Engineer: The target is the molybdopterin synthase sulfur carrier subunit from a Planctomycetaceae bacterium.
Target sequence: MNIRLQLFAKAQDLVGAREVTLSLAPDATVGDLRTTLGETYPALVPLLPHLLFAANGGYVSDAAPLIEGHEYAAFPPVSGG
Starting binder: NIFEELLKEYGGDSEEAVRTAREVYEYFRSQGVTVEEIRQERKEFPDEELYRKLLDLVLAYASQ

Predicted structure:
Amino acid sequence: MNIRLQLFAKAQDLVGAREVTLSLAPDATVGDLRTTLGETYPALVPLLPHLLFAANGGYVSDAAPLIEGHEYAAFPPVSGG
Amino acid sequence: NIFEELLKEYGGDSEEAVRTAREVYEYFRSQGVTVEEIRQERKEFPDEELYRKLLDLVLAYASQ
Repeated sequence: MNIRLQLFAKAQDLVGAREVTLSLAPDATVGDLRTTLGETYPALVPLLPHLLFAANGGYVSDAAPLIEGHEYAAFPPVSGG
Repeated sequence: NIFEELLKEYGGDSEEAVRTAREVYEYFRSQGVTVEEIRQERKEFPDEELYRKLLDLVLAYASQ
């Protein structure tokens, strides 16, 4: 399954793109997307644990199943620390 | 103002936080999500501390 993911702010800068497409297994979860994203873009690894995911404008947890055709987004947190 | 007060509370690079709030707000708007719907989203995920803090800043940005 192909997942389109929009990247914002620092996540966009670290990847160098506003949107990426990732190929995942048909039964993959948001947690698998997080893992695959870090494997594909090692620069994201320090940010990865704090990255927030949304689908179609709503928050999704790592346990949520991925649905092809949904518009996914990844947001960095606002606290630095 | 409330936006500046929230930036102080969350710490970190204020320019980065402003950019993040602006870009996330623009994403919500592109998805047809209204400010009121963002408020409801915040209530639905009270245990997601990082997400809640992000939405507080987004809502404060939107009221600028």
Every structure and binding effect discussed here is computed, not measured, and could be wrong.

Engineer: The starting binder is the first reference. Round 1 makes two changes, F45Y near the end of helix 3 and P46A in the loop after it. F45 rests against target Y59, while P46 has no steady contact with the target. What does the pair do?

Analyst: Computed binding goes up, so both changes are carried into a new reference. Y45 still lies against target Y59. Elsewhere, binder T20 now touches target A9, and binder Y27 reaches target Q6 and hydrogen-bonds to the backbone of N56. Tyrosine keeps the aromatic ring and adds a hydroxyl, which probably suits a tyrosine neighbour, but P46A came along and the two can't be separated.

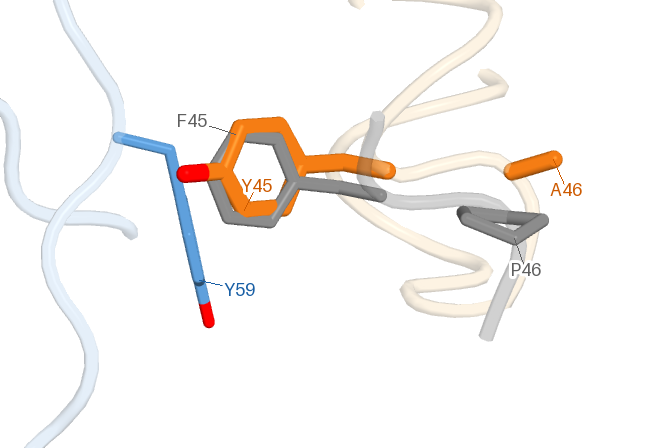
F45Y and P46A beside target Y59, with the old side chains gray, the new ones orange and the target blue. Each close-up shows one of several predicted models, with close polar atoms joined by dashes; a bond that most other predictions lack is treated as absent in the text.

Engineer: Round 2 tries T20Y and Y27T on helix 2, plus Y45L on helix 3. T20 touches target A9, and Y45 touches Y59. Y27 sits among target Q6, F8, G57, A73 and F75, with hydrogen bonds to the backbone of N56, G57 and E71. Does the trio help?

Analyst: No, computed binding goes down sharply, and the reference stays. The model gives no dependable placement for this variant, so its new contacts can't be read. Threonine is far smaller than tyrosine and probably can't fill the same space, though three changes share the result.

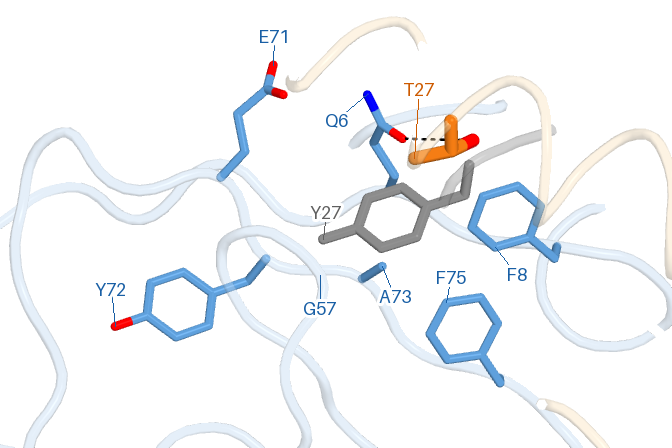
Y27T, with target Q6, F8, G57, E71, Y72, A73 and F75.

Engineer: Round 3 pairs T20P, in the middle of helix 2, with L54M on helix 4. L54 nestles against target L52 and F75, and T20 still meets A9. Where does binding go?

Analyst: Down, and by a lot; neither change is kept. Again the predicted pose is too uncertain to read. Proline is a poor fit inside a helix, so T20P is a likely culprit, but L54M isn't cleared.

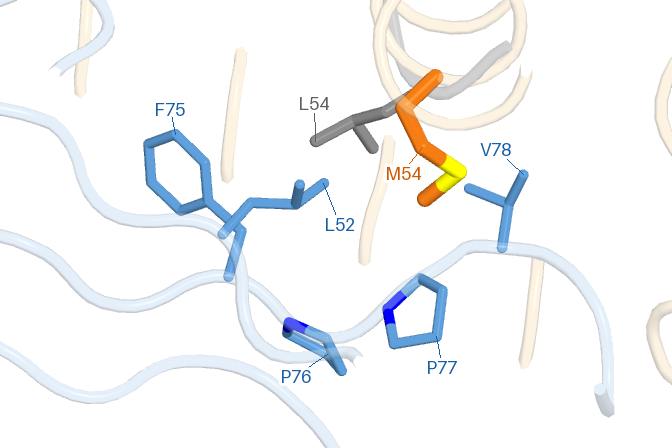
L54M laid onto the earlier design's pose, with target L52, F75, P76, P77 and V78.

Engineer: Round 4 stays on helix 4 with K53I and L54Y. K53 only grazes target V78, while L54 has the L52 and F75 contacts just described. Is a larger side chain at 54 an advantage?

Analyst: Not by this prediction: computed binding drops heavily and the reference stands. Y54 actually gains contacts, touching target P76 and P77 as well and hydrogen-bonding to the backbone of F75 and P76. But T20 loses A9, Y27 loses Q6 and L50 loses P77. The bulkier ring may disturb the neighbouring fit, so more contacts at one position don't guarantee a better design.

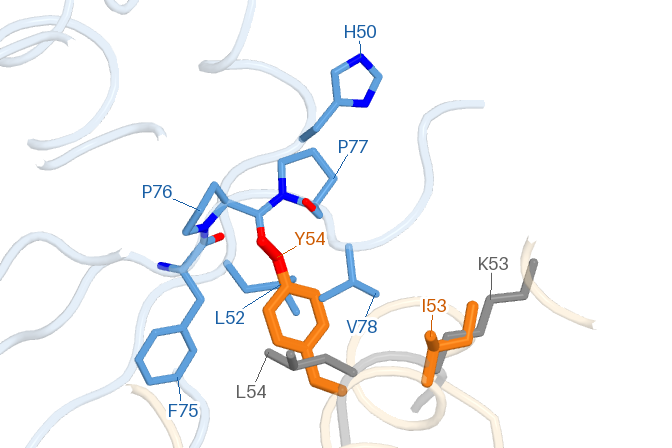
L54Y and K53I, with target H50, L52, F75, P76, P77 and V78.

Engineer: Round 5 has E23D on helix 2, with Y51L and L57A on helix 4. E23 touches target F8 and hydrogen-bonds to the backbone of A9. Y51 lies on L52 and Y59, and L57 on V78. What is the verdict?

Analyst: Computed binding goes down, though less than in the last three rounds, and the reference is unchanged. All three new residues keep their predecessors' listed contacts. The losses are elsewhere: T20 leaves target A9, and E48 drops its hydrogen bond to Y59. Smaller side chains at 51 and 57 probably cover less of the target, but no single change can be blamed.

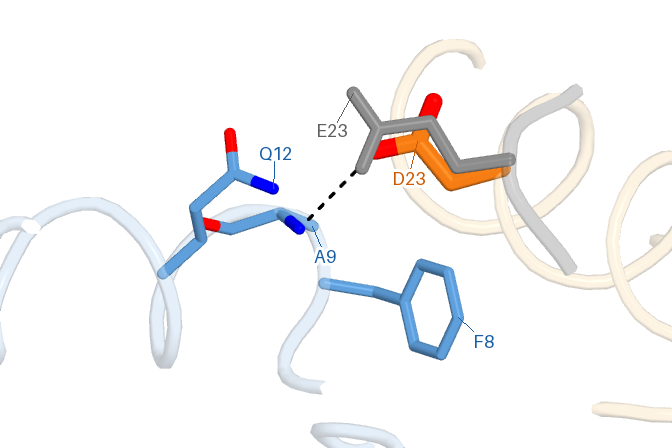
E23D, with target F8, A9 and Q12.

Engineer: Round 6 puts E16D, V24A and F28Y together on helix 2. E16 hydrogen-bonds to the backbone of target K10 but lies near D13, which has the same charge. V24 covers F75, and F28 covers G57. How does this set fare?

Analyst: Computed binding falls steeply, and nothing is carried forward. The pose is not reliable enough to give new contacts. V24A removes nonpolar bulk facing target F75, a plausible cost, but the three effects remain tangled.

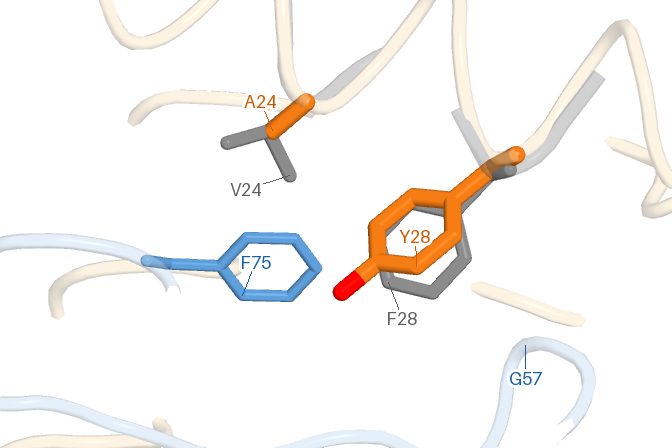
F28Y and V24A laid onto the earlier design's pose, with target G57 and F75.

Engineer: Round 7 combines F28M on helix 2 with V33Y in the loop that follows. Both old residues rest on target G57. Any movement?

Analyst: Computed binding holds about level, so the reference is kept. M28 hardly reaches target G57, whereas Y33 still covers it and adds a hydrogen bond to the backbone of G58. Y27, however, loses Q6 and its bond to the N56 backbone. Gains and losses may roughly cancel.

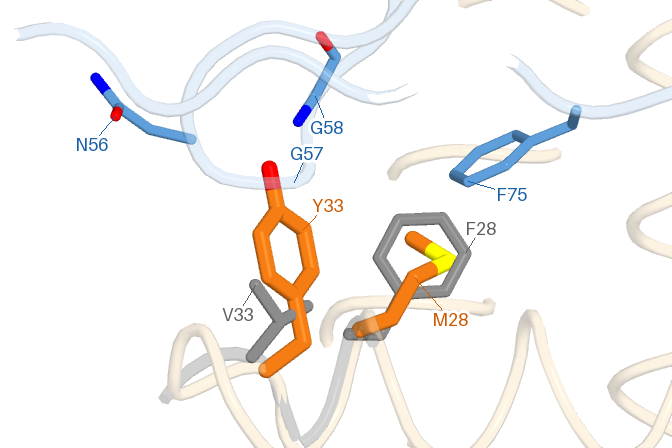
V33Y and F28M, with target N56, G57, G58 and F75.

Engineer: Round 8 makes V33A in that same loop and E48N in the loop before helix 4. V33 touches target G57; E48 packs against Y59 and hydrogen-bonds to it. Can both be trimmed?

Analyst: Apparently not together: computed binding goes down sharply, and the reference holds. No trustworthy pose comes out. Asparagine is shorter than glutamate and uncharged, so it may not replace E48's link to target Y59, but V33A is in the mix too.

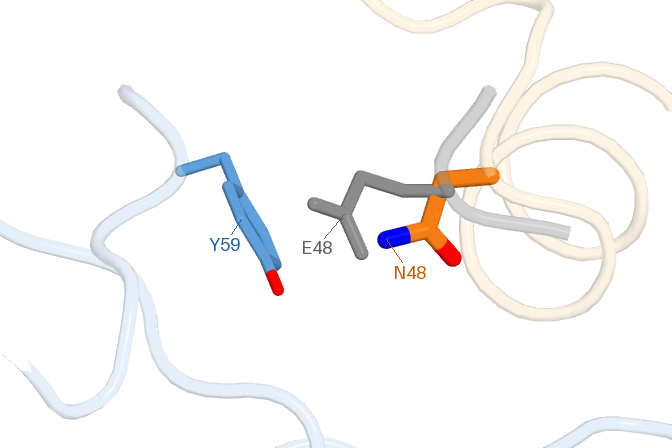
E48N laid onto the earlier design's pose, with target Y59.

Engineer: Round 9 swaps in two valines, Y45V on helix 3 and L57V on helix 4. Y45 faces target Y59, and L57 faces V78. Is valine enough?

Analyst: Computed binding goes down, a plain loss rather than a collapse, and the reference remains. V45 has no steady contact with the target, while V57 still meets V78. Y51 picks up F75, but T20 loses A9. Valine is probably too small to reach target Y59 from position 45.

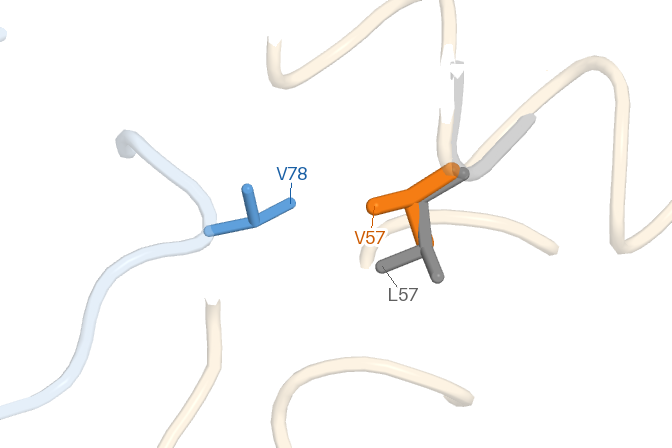
L57V, with target V78.

Engineer: Round 10 has Q31H at the end of helix 2, Y45D on helix 3 and Y51D on helix 4. Q31 touches target N56, G57 and E71, with a hydrogen bond to E71. Y45 lies on Y59, and Y51 on L52 and Y59. What follows?

Analyst: A large drop in computed binding, with the reference untouched. H31 keeps most of Q31's contacts, including the E71 hydrogen bond. D45 hardly reaches target Y59, and D51 keeps only L52. Losing two aromatic rings beside Y59 is the likelier cost, though Q31H can't be ruled out.

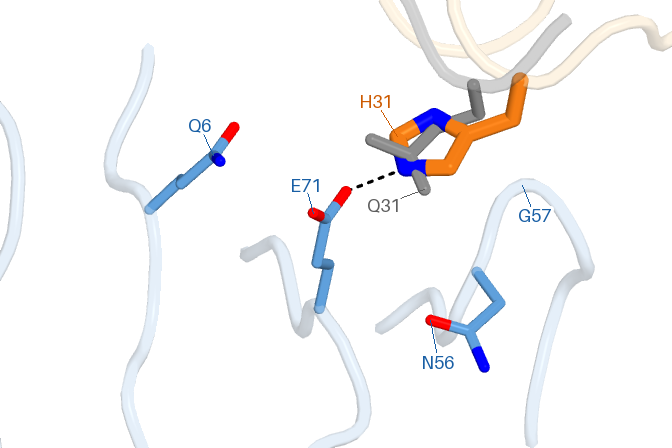
Q31H, with target Q6, N56, G57 and E71.

Engineer: Round 11 returns to helix 2 with Y27F, alongside E48D in the loop and L57M on helix 4. Y27 has its broad set of contacts and backbone hydrogen bonds, E48 holds target Y59, and L57 covers V78. Is the ring alone enough at 27?

Analyst: The set takes computed binding far down, and the reference stays. The pose is unreliable, so the contacts can't settle it. Phenylalanine keeps the ring but lacks the hydroxyl, so it can't make Y27's side-chain hydrogen bonds. That is a reasonable suspect, not an isolated cause.

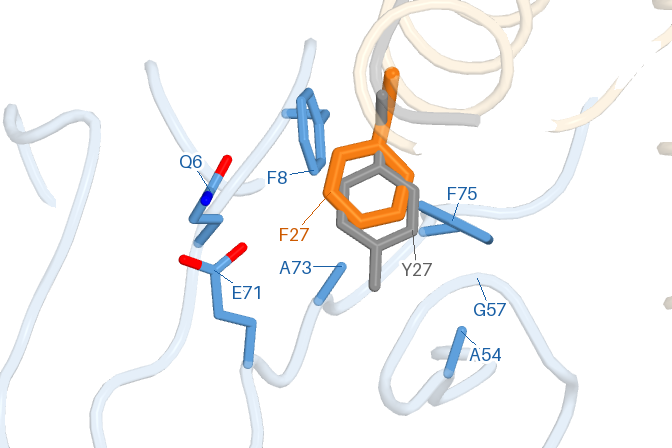
Y27F, with target Q6, F8, A54, G57, E71, A73 and F75.

Engineer: Round 12 changes R19M on helix 2, V33A in the loop after it and E48K before helix 4. R19 forms a salt bridge with target D13, packs on A9 and hydrogen-bonds to its backbone. V33 sits on G57, and E48 on Y59. What does the prediction say?

Analyst: Computed binding falls a long way, and none of the three is kept. Here too the pose can't be trusted. Methionine has no charge, so R19M must give up the salt bridge to target D13, a likely part of the loss.

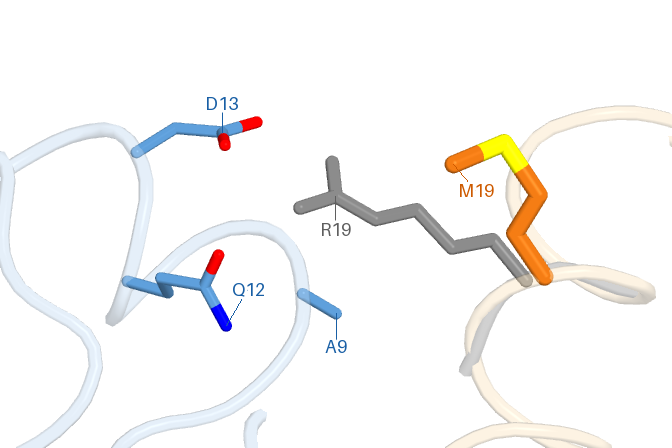
R19M laid onto the earlier design's pose, with target A9, Q12 and D13.

Engineer: Round 13 takes Q31N on helix 2 and E41R on helix 3. Q31 has its N56, G57 and E71 contacts, and E41 hydrogen-bonds to the backbone of target Y59. Do the replacements serve?

Analyst: Computed binding goes down sharply; the reference is unchanged. N31 still touches target N56 and G57 but loses E71, and R41 bonds to the G57 backbone instead of Y59's. E48 loses Y59 altogether. Asparagine is probably too short to reach E71, but E41R shares the blame.

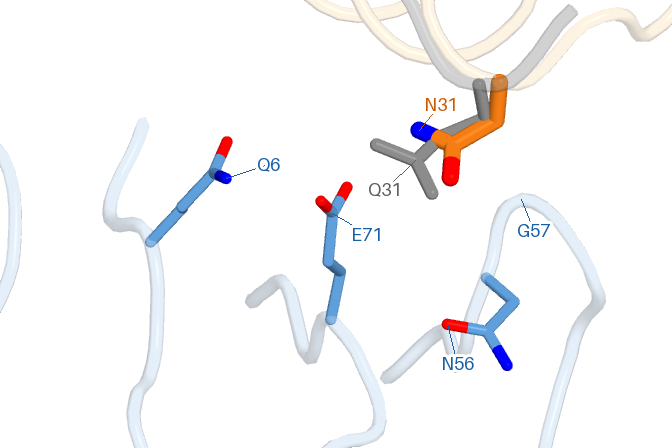
Q31N, with target Q6, N56, G57 and E71.

Engineer: Round 14 repeats E41R and adds Y51A and L54H on helix 4. E41 holds the Y59 backbone, Y51 lies on target L52 and Y59, and L54 on L52 and F75. Better or worse?

Analyst: Much worse in computed binding, so the reference stands. Yet H54 touches target L52, Y59, F75 and P77, with hydrogen bonds to Y59 and to the P76 backbone. A51 keeps only Y59, and R41 again turns to the G57 backbone. The contact list doesn't explain the size of the drop.

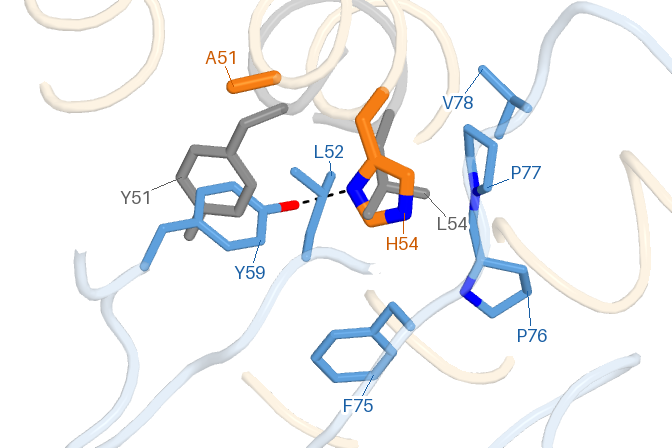
L54H and Y51A, with target L52, Y59, F75, P76, P77 and V78.

Engineer: Round 15 tries Y27N on helix 2, E48Y in the loop and Y51F on helix 4. The old residues are the broad-reaching Y27, and E48 and Y51, which both meet target Y59. What happens?

Analyst: Computed binding drops severely, and nothing carries forward. The placement is too uncertain to describe. Asparagine lacks tyrosine's ring and probably leaves much of the surface around target F8 and F75 uncovered, though the other two changes may contribute.

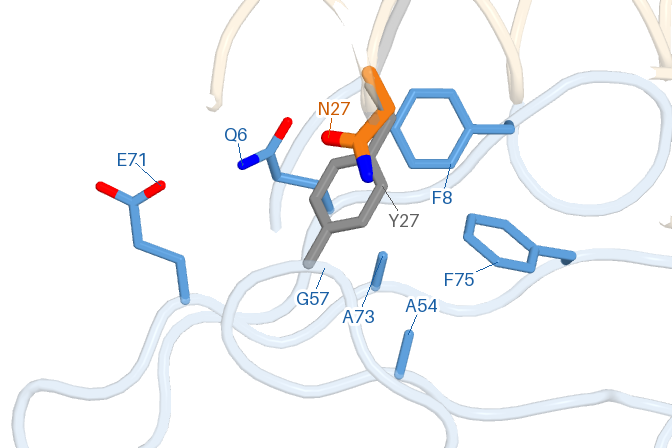
Y27N laid onto the earlier design's pose, with target Q6, F8, A54, G57, E71, A73 and F75.

Engineer: Round 16 has E37D on helix 3, which has no steady target contact, with L50P and L57I on helix 4. L50 touches target H50, L52 and P77; L57 touches V78. Does this reshaping pay?

Analyst: Computed binding goes down, moderately, and the reference stays. P50 keeps only target L52, while I57 still meets V78. T20 loses A9, and E48 loses its hydrogen bond to Y59. The reduced contact at 50 may matter, but the round doesn't isolate it.

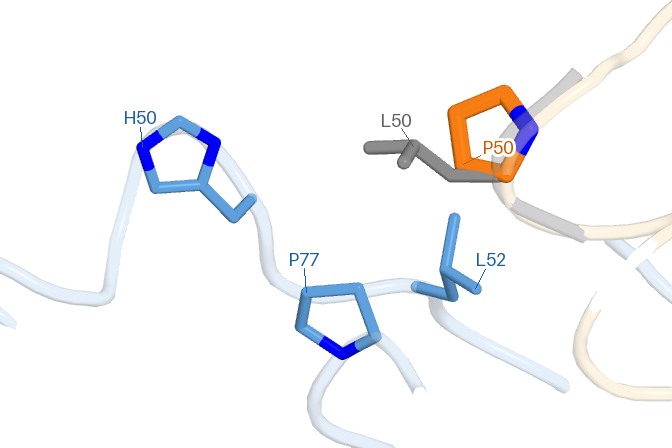
L50P, with target H50, L52 and P77.

Engineer: Round 17 also changes position 50, this time L50D, with L7V on helix 1 and K43E on helix 3. L50 has the contacts just listed; L7 and K43 have no steady ones. Where does this land?

Analyst: Computed binding goes up, and all three changes enter the new reference. D50 keeps target L52 and P77 but gives up H50, while V7 and E43 still have no steady contact. The contacts don't explain the gain, and it can't be assigned to any one change.

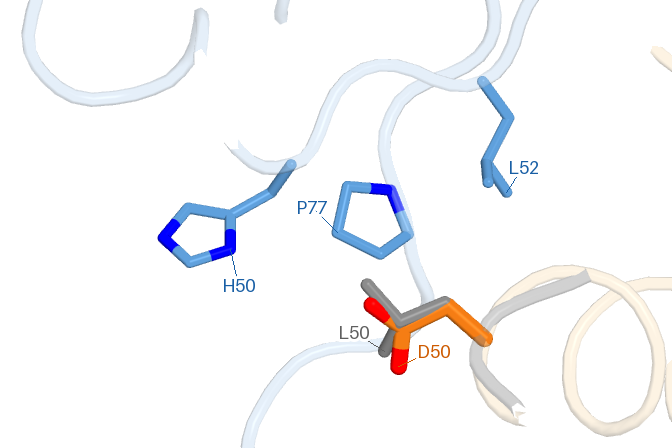
L50D, with target H50, L52 and P77.

Engineer: Round 18 starts from that reference, with G12L in the loop after helix 1 and V33A after helix 2. G12 only brushes target S79, and V33 covers G57. Does the added bulk at 12 count?

Analyst: Computed binding stays about where it was, and the reference is kept. L12 now rests on target V78, A33 loses steady contact, and F28 gains F75. A new nonpolar contact may offset the lost one.

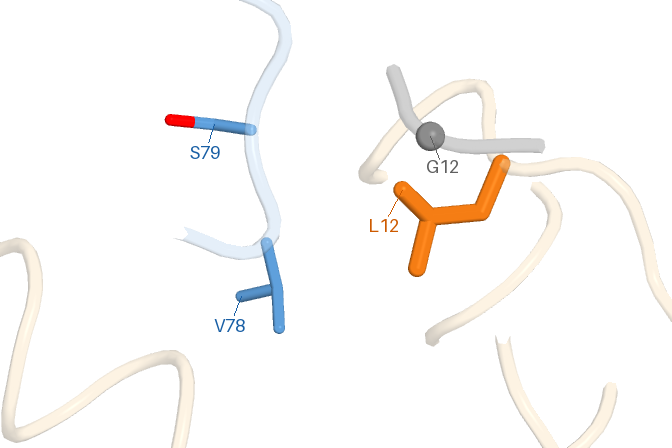
G12L, with target V78 and S79.

Engineer: Round 19 changes Y27W on helix 2, Y45L on helix 3 and Y51S on helix 4. Y27 has its wide contacts and three backbone hydrogen bonds, Y45 lies on target Y59, and Y51 on L52 and Y59. Can tryptophan take over at 27?

Analyst: Not in this company: computed binding falls sharply, and the reference stays. W27 still covers target F8, G57, A73 and F75 and adds A54 and A55, but it loses Q6 and every hydrogen bond. L45 keeps Y59, while S51 loses L52. The missing hydrogen bonds are a likely cost, shared with the other changes.

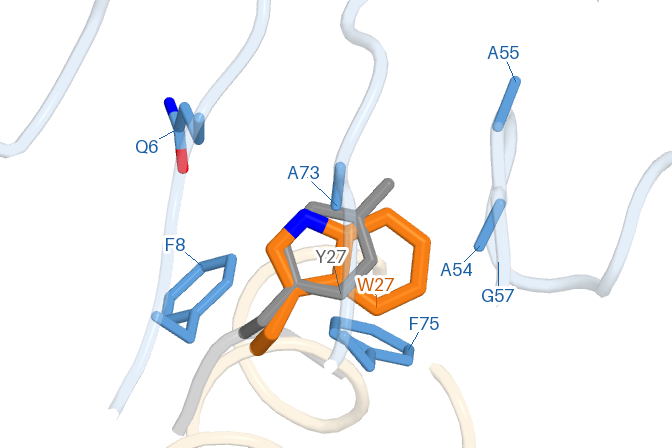
Y27W, with target Q6, F8, A54, A55, G57, A73 and F75.

Engineer: Which design is best overall?

Analyst: The reference from round 17, which carries L7V, K43E, F45Y, P46A and L50D. Its computed binding is far above the starting design's.
Final binder: NIFEELVKEYGGDSEEAVRTAREVYEYFRSQGVTVEEIRQEREEYADEEDYRKLLDLVLAYASQ

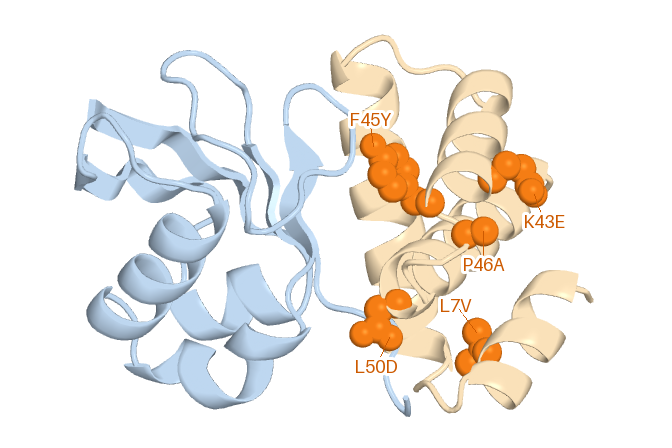
The whole final complex, target pale blue and binder pale orange, with the side chains that differ from the start as orange spheres.

Engineer: So what does this target want from a binder?

Analyst: The predictions favor a tyrosine at 27, in the middle of the interface, where a ring meets target F8 and F75 and hydrogen bonds reach the backbone around G57. T, F, N and W all came with large losses, though always alongside other changes.

Around target Y59, they favor aromatics at 45 and 51 and glutamate at 48. L, V and D at 45 all accompanied losses, as did every replacement at 51 and 48. Against target L52, F75 and V78, leucine at 54 and 57 is the safer choice; even substitutes that kept or added contacts ranked lower.

At the polar edge, the predictions favor keeping R19 opposite target D13, Q31 near E71 and E41 at the Y59 backbone, with the same caution about shared rounds. Position 50 accepts aspartate in a better design, while proline came with a loss. Positions 12, 28 and 33 look more forgiving, since G12L, F28M, V33Y and V33A each appeared in a round that held level.

What to avoid is shrinking the central tyrosine, removing the aromatics near Y59, or judging a change by its contact count alone.